Researcher: This site on a bacterial C2H2-type domain-containing protein mixes charged and polar side chains with a few greasy ones, so a binder has to make up for the water it displaces from them.

The target is: MNDVVTVVVDTREQMPYSFPPERFHVVRHALPAGDYSLAGLEREVAVERKTADDFVHTVIRDRDRFRKELLKLAEYDRACVVVEAGLDDLLSGAYRSGAHPSSVVGAALSIIVDYGIPVYFCCDRQCARRFVEEYLLRYHRRSEALCQQQPSTPKSGERSSEYSSHPPTSQPDGS

The starting 68-residue minibinder is: SERERRKLAAVRAVLEALRNGRLTKSEYAAALAELDPAERKALRAFIERQREEGGPIDVEATVDEILR

Modeller: None of these binders has been made or assayed, so all structures and outcomes are predictions. Each variant is built on, and compared with, the best design so far, the template.

Researcher: Would the R51->L variant hurt the binder's grip on the target?

Modeller: Yes, it is predicted to weaken binding. In binder helix 3, R51 lies against target A145 and hydrogen-bonds to its backbone. Leucine touches target L146 instead, and the pose shifts. Its side chain cannot hydrogen-bond, which may explain the loss.

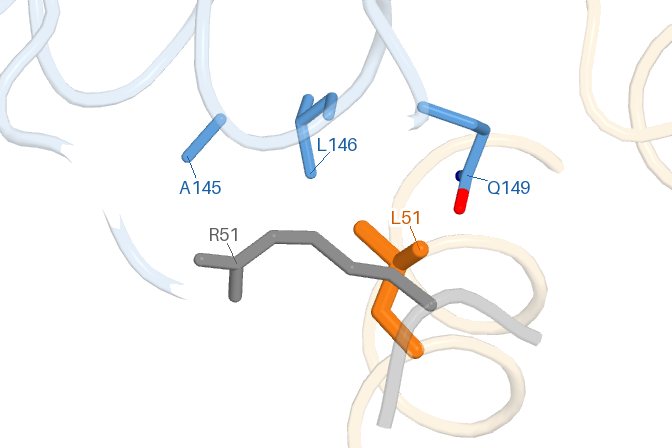
R51->L near target A145, L146 and Q149, with the old side chain gray, the new one orange and target residues blue. These views use one predicted model apiece and draw its polar contacts as dashes; the text goes by what most predictions agree on, which may be fewer bonds.

Researcher: Tell me whether the Y28->L variant gains or loses affinity.

Modeller: It loses predicted affinity. Y28, in binder helix 2, spans target L41 and C147. Leucine keeps C147 but trades L41 for L146, while binder A29 leaves target G40. The ring's reach probably matters.

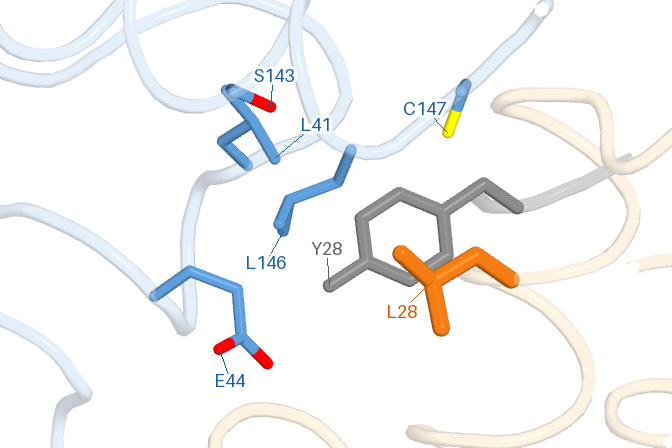
Y28->L beside target L41, L146 and C147.

Researcher: Should K25->L be avoided?

Modeller: No, it boosts predicted binding and enters the template. The helix 2 lysine touches target C147 and forms a salt bridge with E144. Leucine rests on target S143 instead, and binder I47 and R51 gain contacts with target Q149. The bridge may be worth less than this new seating.

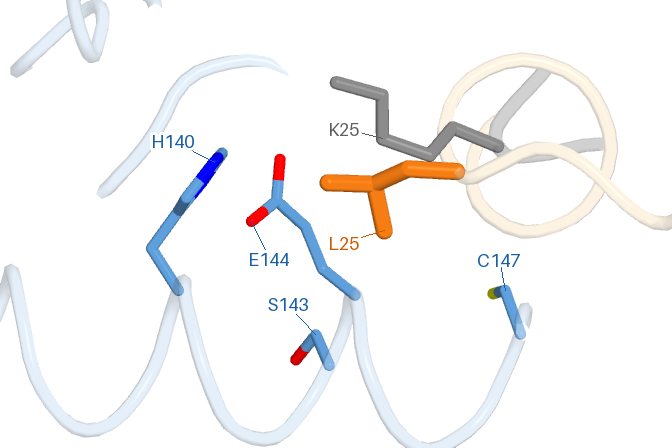
K25->L beside target S143, E144 and C147.

Researcher: How would you characterise the impact of G55->S on the bound state?

Modeller: Its modelled stability is about the same, so glycine stays. Neither residue makes a lasting target contact from this binder loop, although the pose shifts and binder I47 loses its backbone hydrogen bond to target Q149.

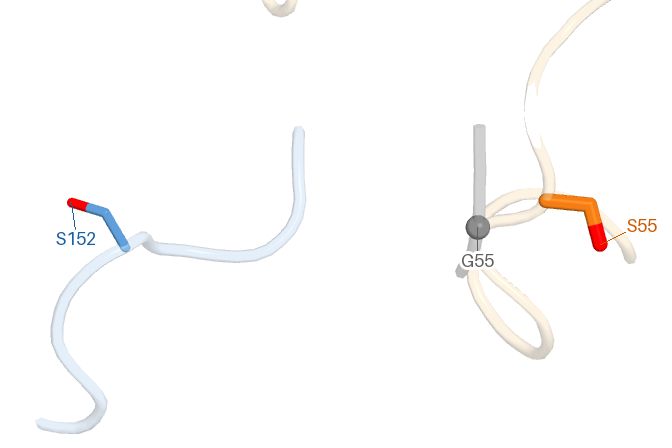
G55->S with target S152.

Researcher: What happens to binding when the binder carries I47->A?

Modeller: Predicted binding stays level, and the template stands. Alanine gives up helix 3's contact from this position to target L146 but keeps the backbone bond to Q149. New contacts may compensate: binder R51 reaches L146, binder Q50 meets Q149, and binder R19 bonds backbone to backbone with target S152.

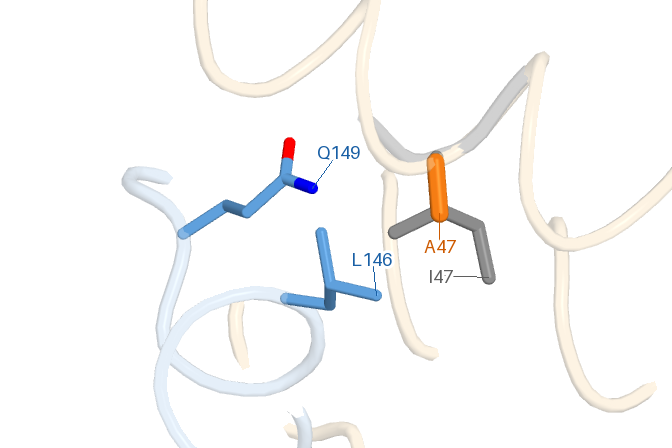
I47->A near target L146 and Q149, with the old binder laid onto the new pose.

Researcher: Is R44->M expected to be affinity-enhancing or affinity-reducing?

Modeller: It is expected to be strongly reducing. R44, in binder helix 3, forms salt bridges with target E44 and D77. With methionine, the binder cannot be placed reliably. Methionine is long but uncharged, which suggests that these acids need a positive partner.

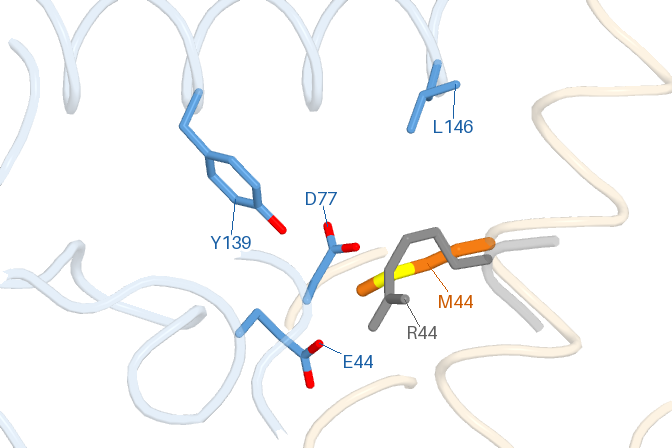
R44->M near target E44, D77, Y139 and L146.

Researcher: Would L25->H loosen the binder's hold?

Modeller: Yes, the predicted hold weakens, so leucine stays. Histidine keeps the contact with target S143, hydrogen-bonds to it and also touches E144 and C147. But the pose shifts, and binder I47 and R51 lose target Q149, despite new hydrogen bonds elsewhere. Lysine here also lacks those Q149 contacts, so leucine may seat helix 3 better than either polar residue.

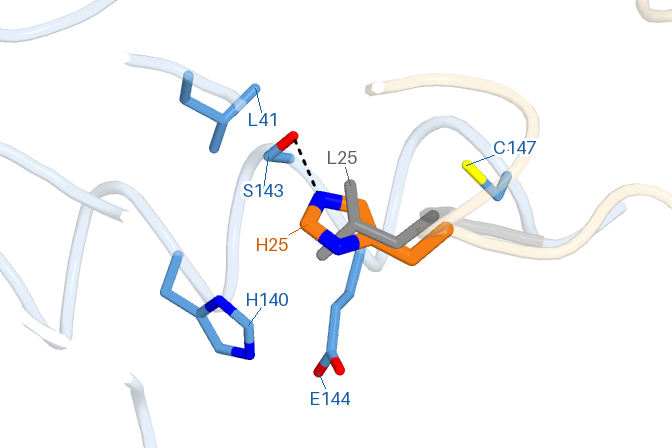
L25->H beside target S143, E144 and C147.

Researcher: Does E27->I/I47->V gain or lose affinity?

Modeller: Neither; computed affinity is about the same, and neither substitution is kept. Binder position 27, in helix 2, has no steady target partner either way. Valine at 47 still touches target L146 but loses the backbone bond to Q149, while binder R51 gains contact with L146.

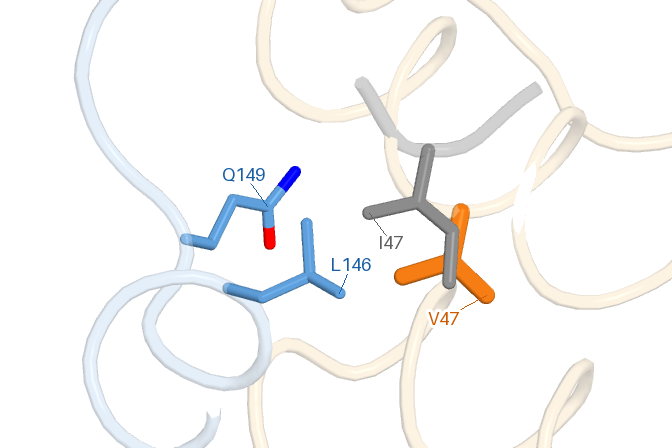
I47->V beside target L146 and Q149.

Researcher: Should R51->K be avoided?

Modeller: Not necessarily; it is predicted to be neutral, and arginine stays. In this template R51 leans on target Q149, as does lysine. Both are long, positive hydrogen-bond donors, unlike the leucine tried in the starting design.

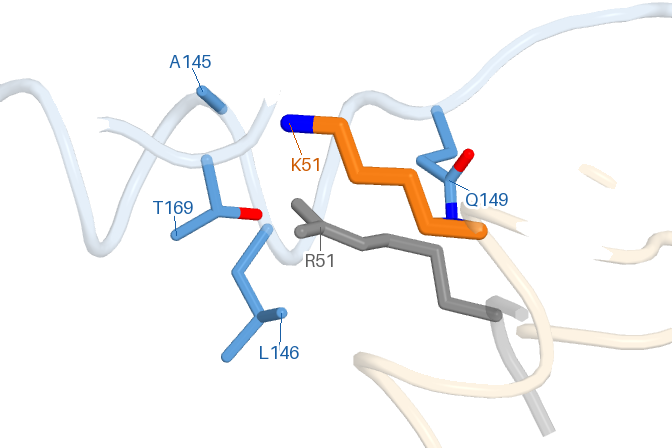
R51->K near target A145, L146 and Q149.

Researcher: How does L32->V/P37->N affect the bound state?

Modeller: Its predicted stability is essentially unaltered, and the template stands. In helix 2, leucine rests against target E44, whereas the shorter valine only grazes that loop. In helix 3, asparagine meets target E75 as proline does. Binder I47 loses its bond to target Q149, but gains elsewhere, including a hydrogen bond from binder Y28 to target E44, may offset the losses.

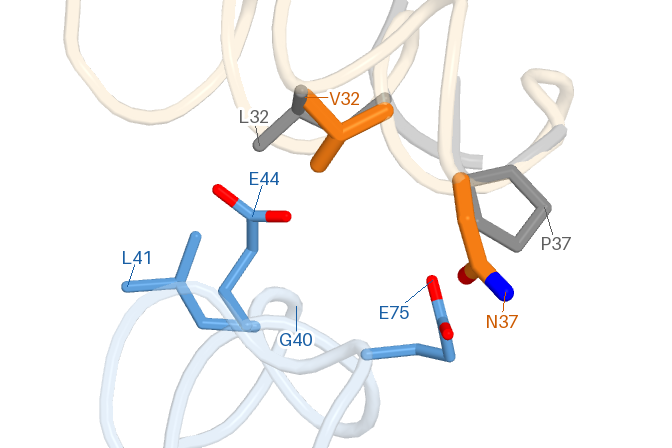
L32->V/P37->N near target G40, L41, E44 and E75.

Researcher: What happens to binding with R40->Y?

Modeller: Predicted binding deteriorates sharply. R40, in binder helix 3, lies along target R43 and forms a salt bridge with E44. The tyrosine variant has no dependable bound arrangement, plausibly because a bulky neutral ring cannot replace that charge pairing.

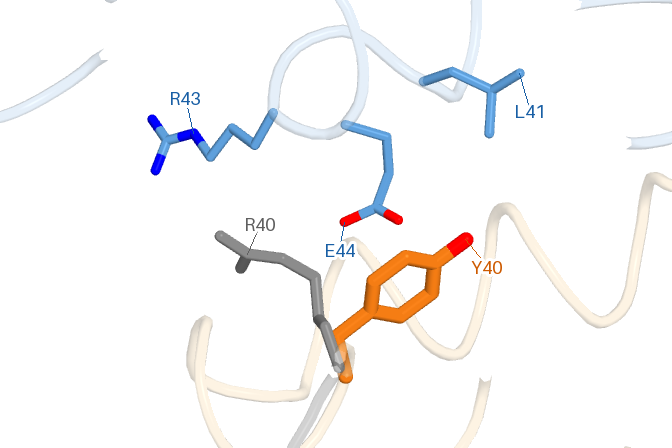
R40->Y near target L41, R43 and E44, with the variant laid onto the earlier design's pose.

Researcher: Is I47->L expected to enhance or reduce affinity?

Modeller: It is expected to enhance it, and it joins the template. Leucine keeps the hydrophobic contact with target L146, though the backbone bond to Q149 is absent in this model. The contacts do not explain the gain. Since the alanine and valine variants are neutral, leucine's particular shape may simply fit better.

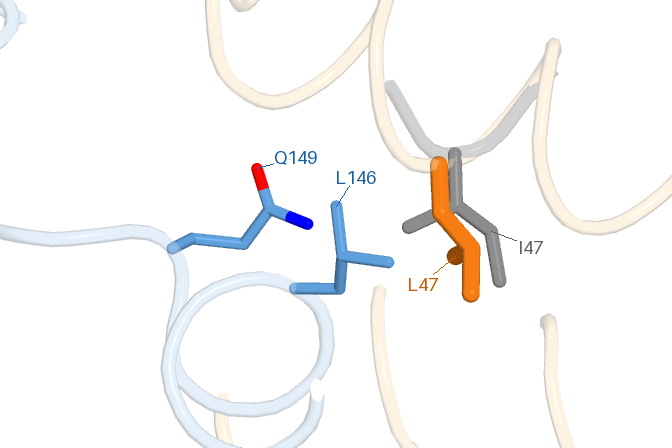
I47->L beside target L146 and Q149.

Researcher: Would N20->D hurt the grip?

Modeller: No, binding is predicted to hold steady, and asparagine stays. Neither residue engages the target steadily from helix 1, though binder Q50 picks up target Q149.

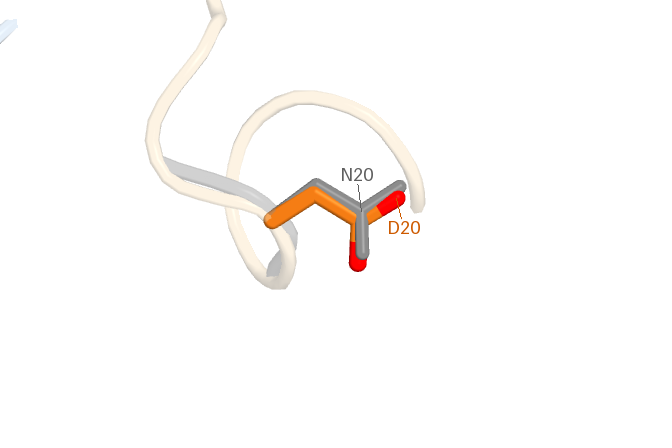
N20->D, with no target residue close enough to be drawn.

Researcher: Tell me whether L43->F/E48->R gains or loses affinity.

Modeller: It loses computed affinity. Both sit in helix 3, where position 43 has no lasting target contact before or after. Binder E48 forms a salt bridge with target R142 and touches L146. Arginine keeps L146 and pairs with target D77 instead, but comes near the positive R78. Repulsion could contribute, though the two substitutions cannot be separated.

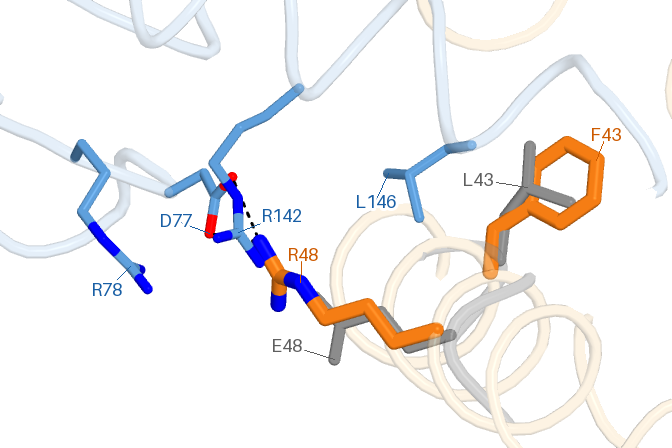
L43->F/E48->R with target D77, R78, R142 and L146.

Researcher: Should L18->V/P37->A be avoided?

Modeller: No, the pair boosts predicted binding, and both enter the template. Binder position 18, in helix 1, still touches target Q149, and 37 still touches target E75. The gains lie elsewhere: the backbones of binder R19 and L32 hydrogen-bond to target S152 and R43 respectively, and binder Y28 reaches target L146. The binder may settle more snugly, but neither substitution can be credited alone.

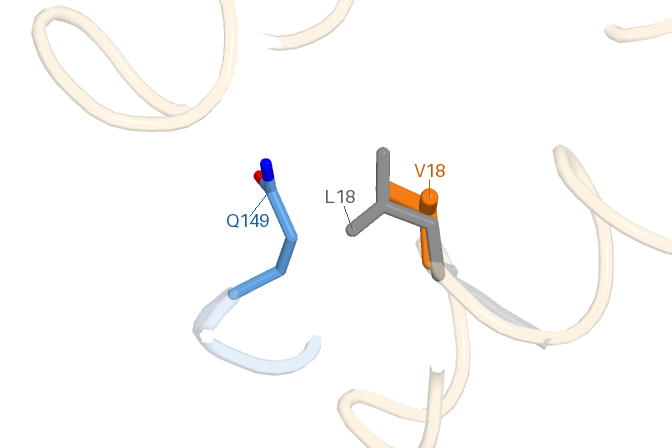
L18->V beside target Q149, with the old binder laid onto the new pose.

Researcher: How would you characterise the impact of A29->D?

Modeller: The modelled bound state is greatly destabilised. A29, in binder helix 2, sits against target G40, and with aspartate no trustworthy pose emerges. A spot that suits a methyl group probably offers too little room or water for a carboxylate.

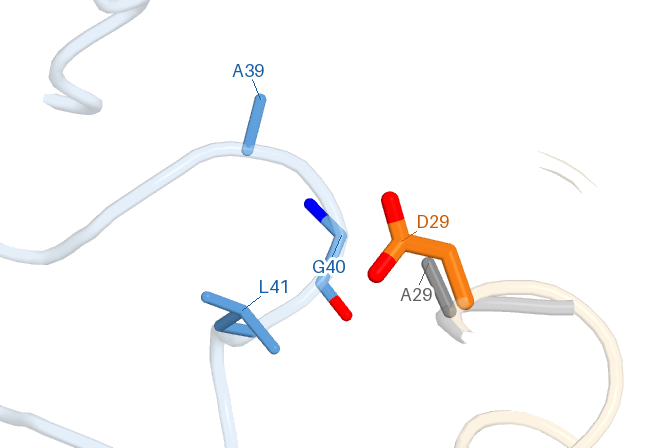
A29->D near target A39, G40 and L41, with the variant laid onto the earlier design's pose.

Researcher: What happens when the binder carries R22->K?

Modeller: Binding is predicted to stay level, so arginine remains. The charge is conserved, and neither residue holds the target from this binder loop.

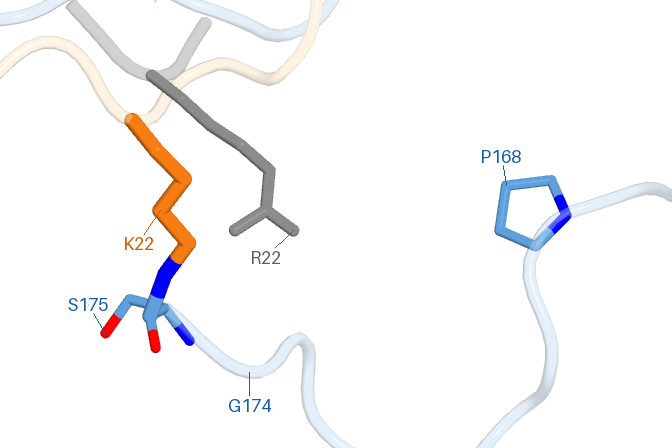
R22->K with target P168, G174 and S175.

Researcher: Is L35->S expected to be enhancing or reducing?

Modeller: It is expected to reduce affinity. Both residues hydrogen-bond to target R43 through the backbone of this binder loop. Yet binder R19 and L47 lose their backbone bonds to target S152 and Q149 respectively. Leucine may help hold the binder's helices in position.

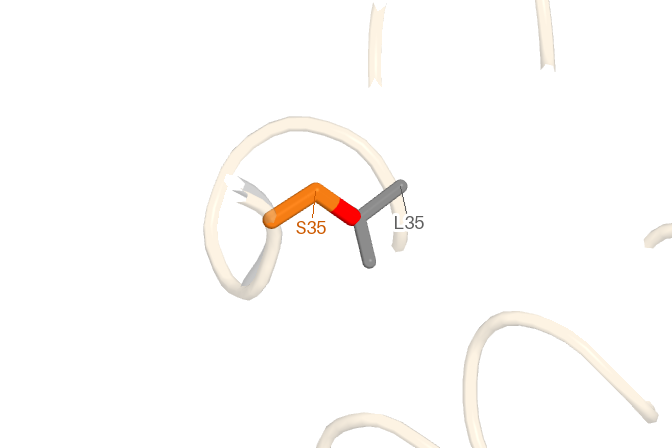
L35->S, with the old binder laid onto the new pose and no target residue close enough to be drawn.

Researcher: Which design comes out best overall?

Modeller: The one carrying L18->V/K25->L/P37->A/I47->L. It is predicted to bind far better than the start, with a confidently modelled interface.

Its sequence is: SERERRKLAAVRAVLEAVRNGRLTLSEYAAALAELDAAERKALRAFLERQREEGGPIDVEATVDEILR

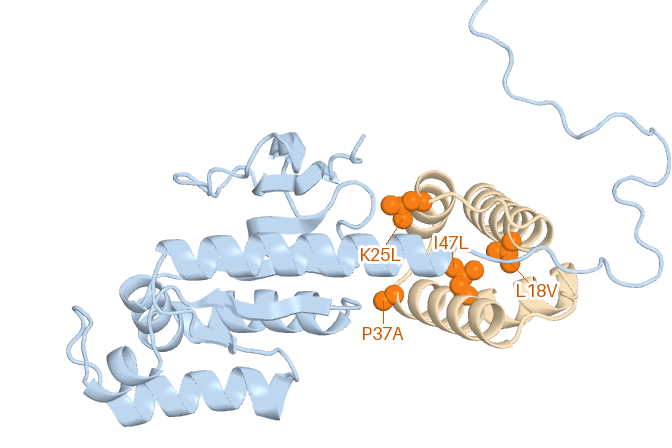
The final complex, with the target pale blue, the binder pale orange and side chains that differ from the start as orange spheres.

Researcher: What does this target want from a binder?

Modeller: The predictions favor arginines at binder positions 40 and 44, facing target E44 and, for 44, also D77. They favor a small alanine at 29 against target G40, and tyrosine at 28 across target L41, L146 and C147. Leucine does best of the residues tried at 25, by target S143, at 47, by target L146, and in the loop at 35. Position 51 suits a long positive side chain, while valine at 18 and alanine at 37 are supported only as a pair.

They argue most strongly against methionine at 44, tyrosine at 40 and aspartate at 29, and also against combining phenylalanine at 43 with a charge reversal at 48. The substitutions at 20, 22 and 55, which lack steady target contacts, make little predicted difference. Extra local contacts, as with histidine at 25, are no guarantee of better predicted binding when the rest of the interface moves.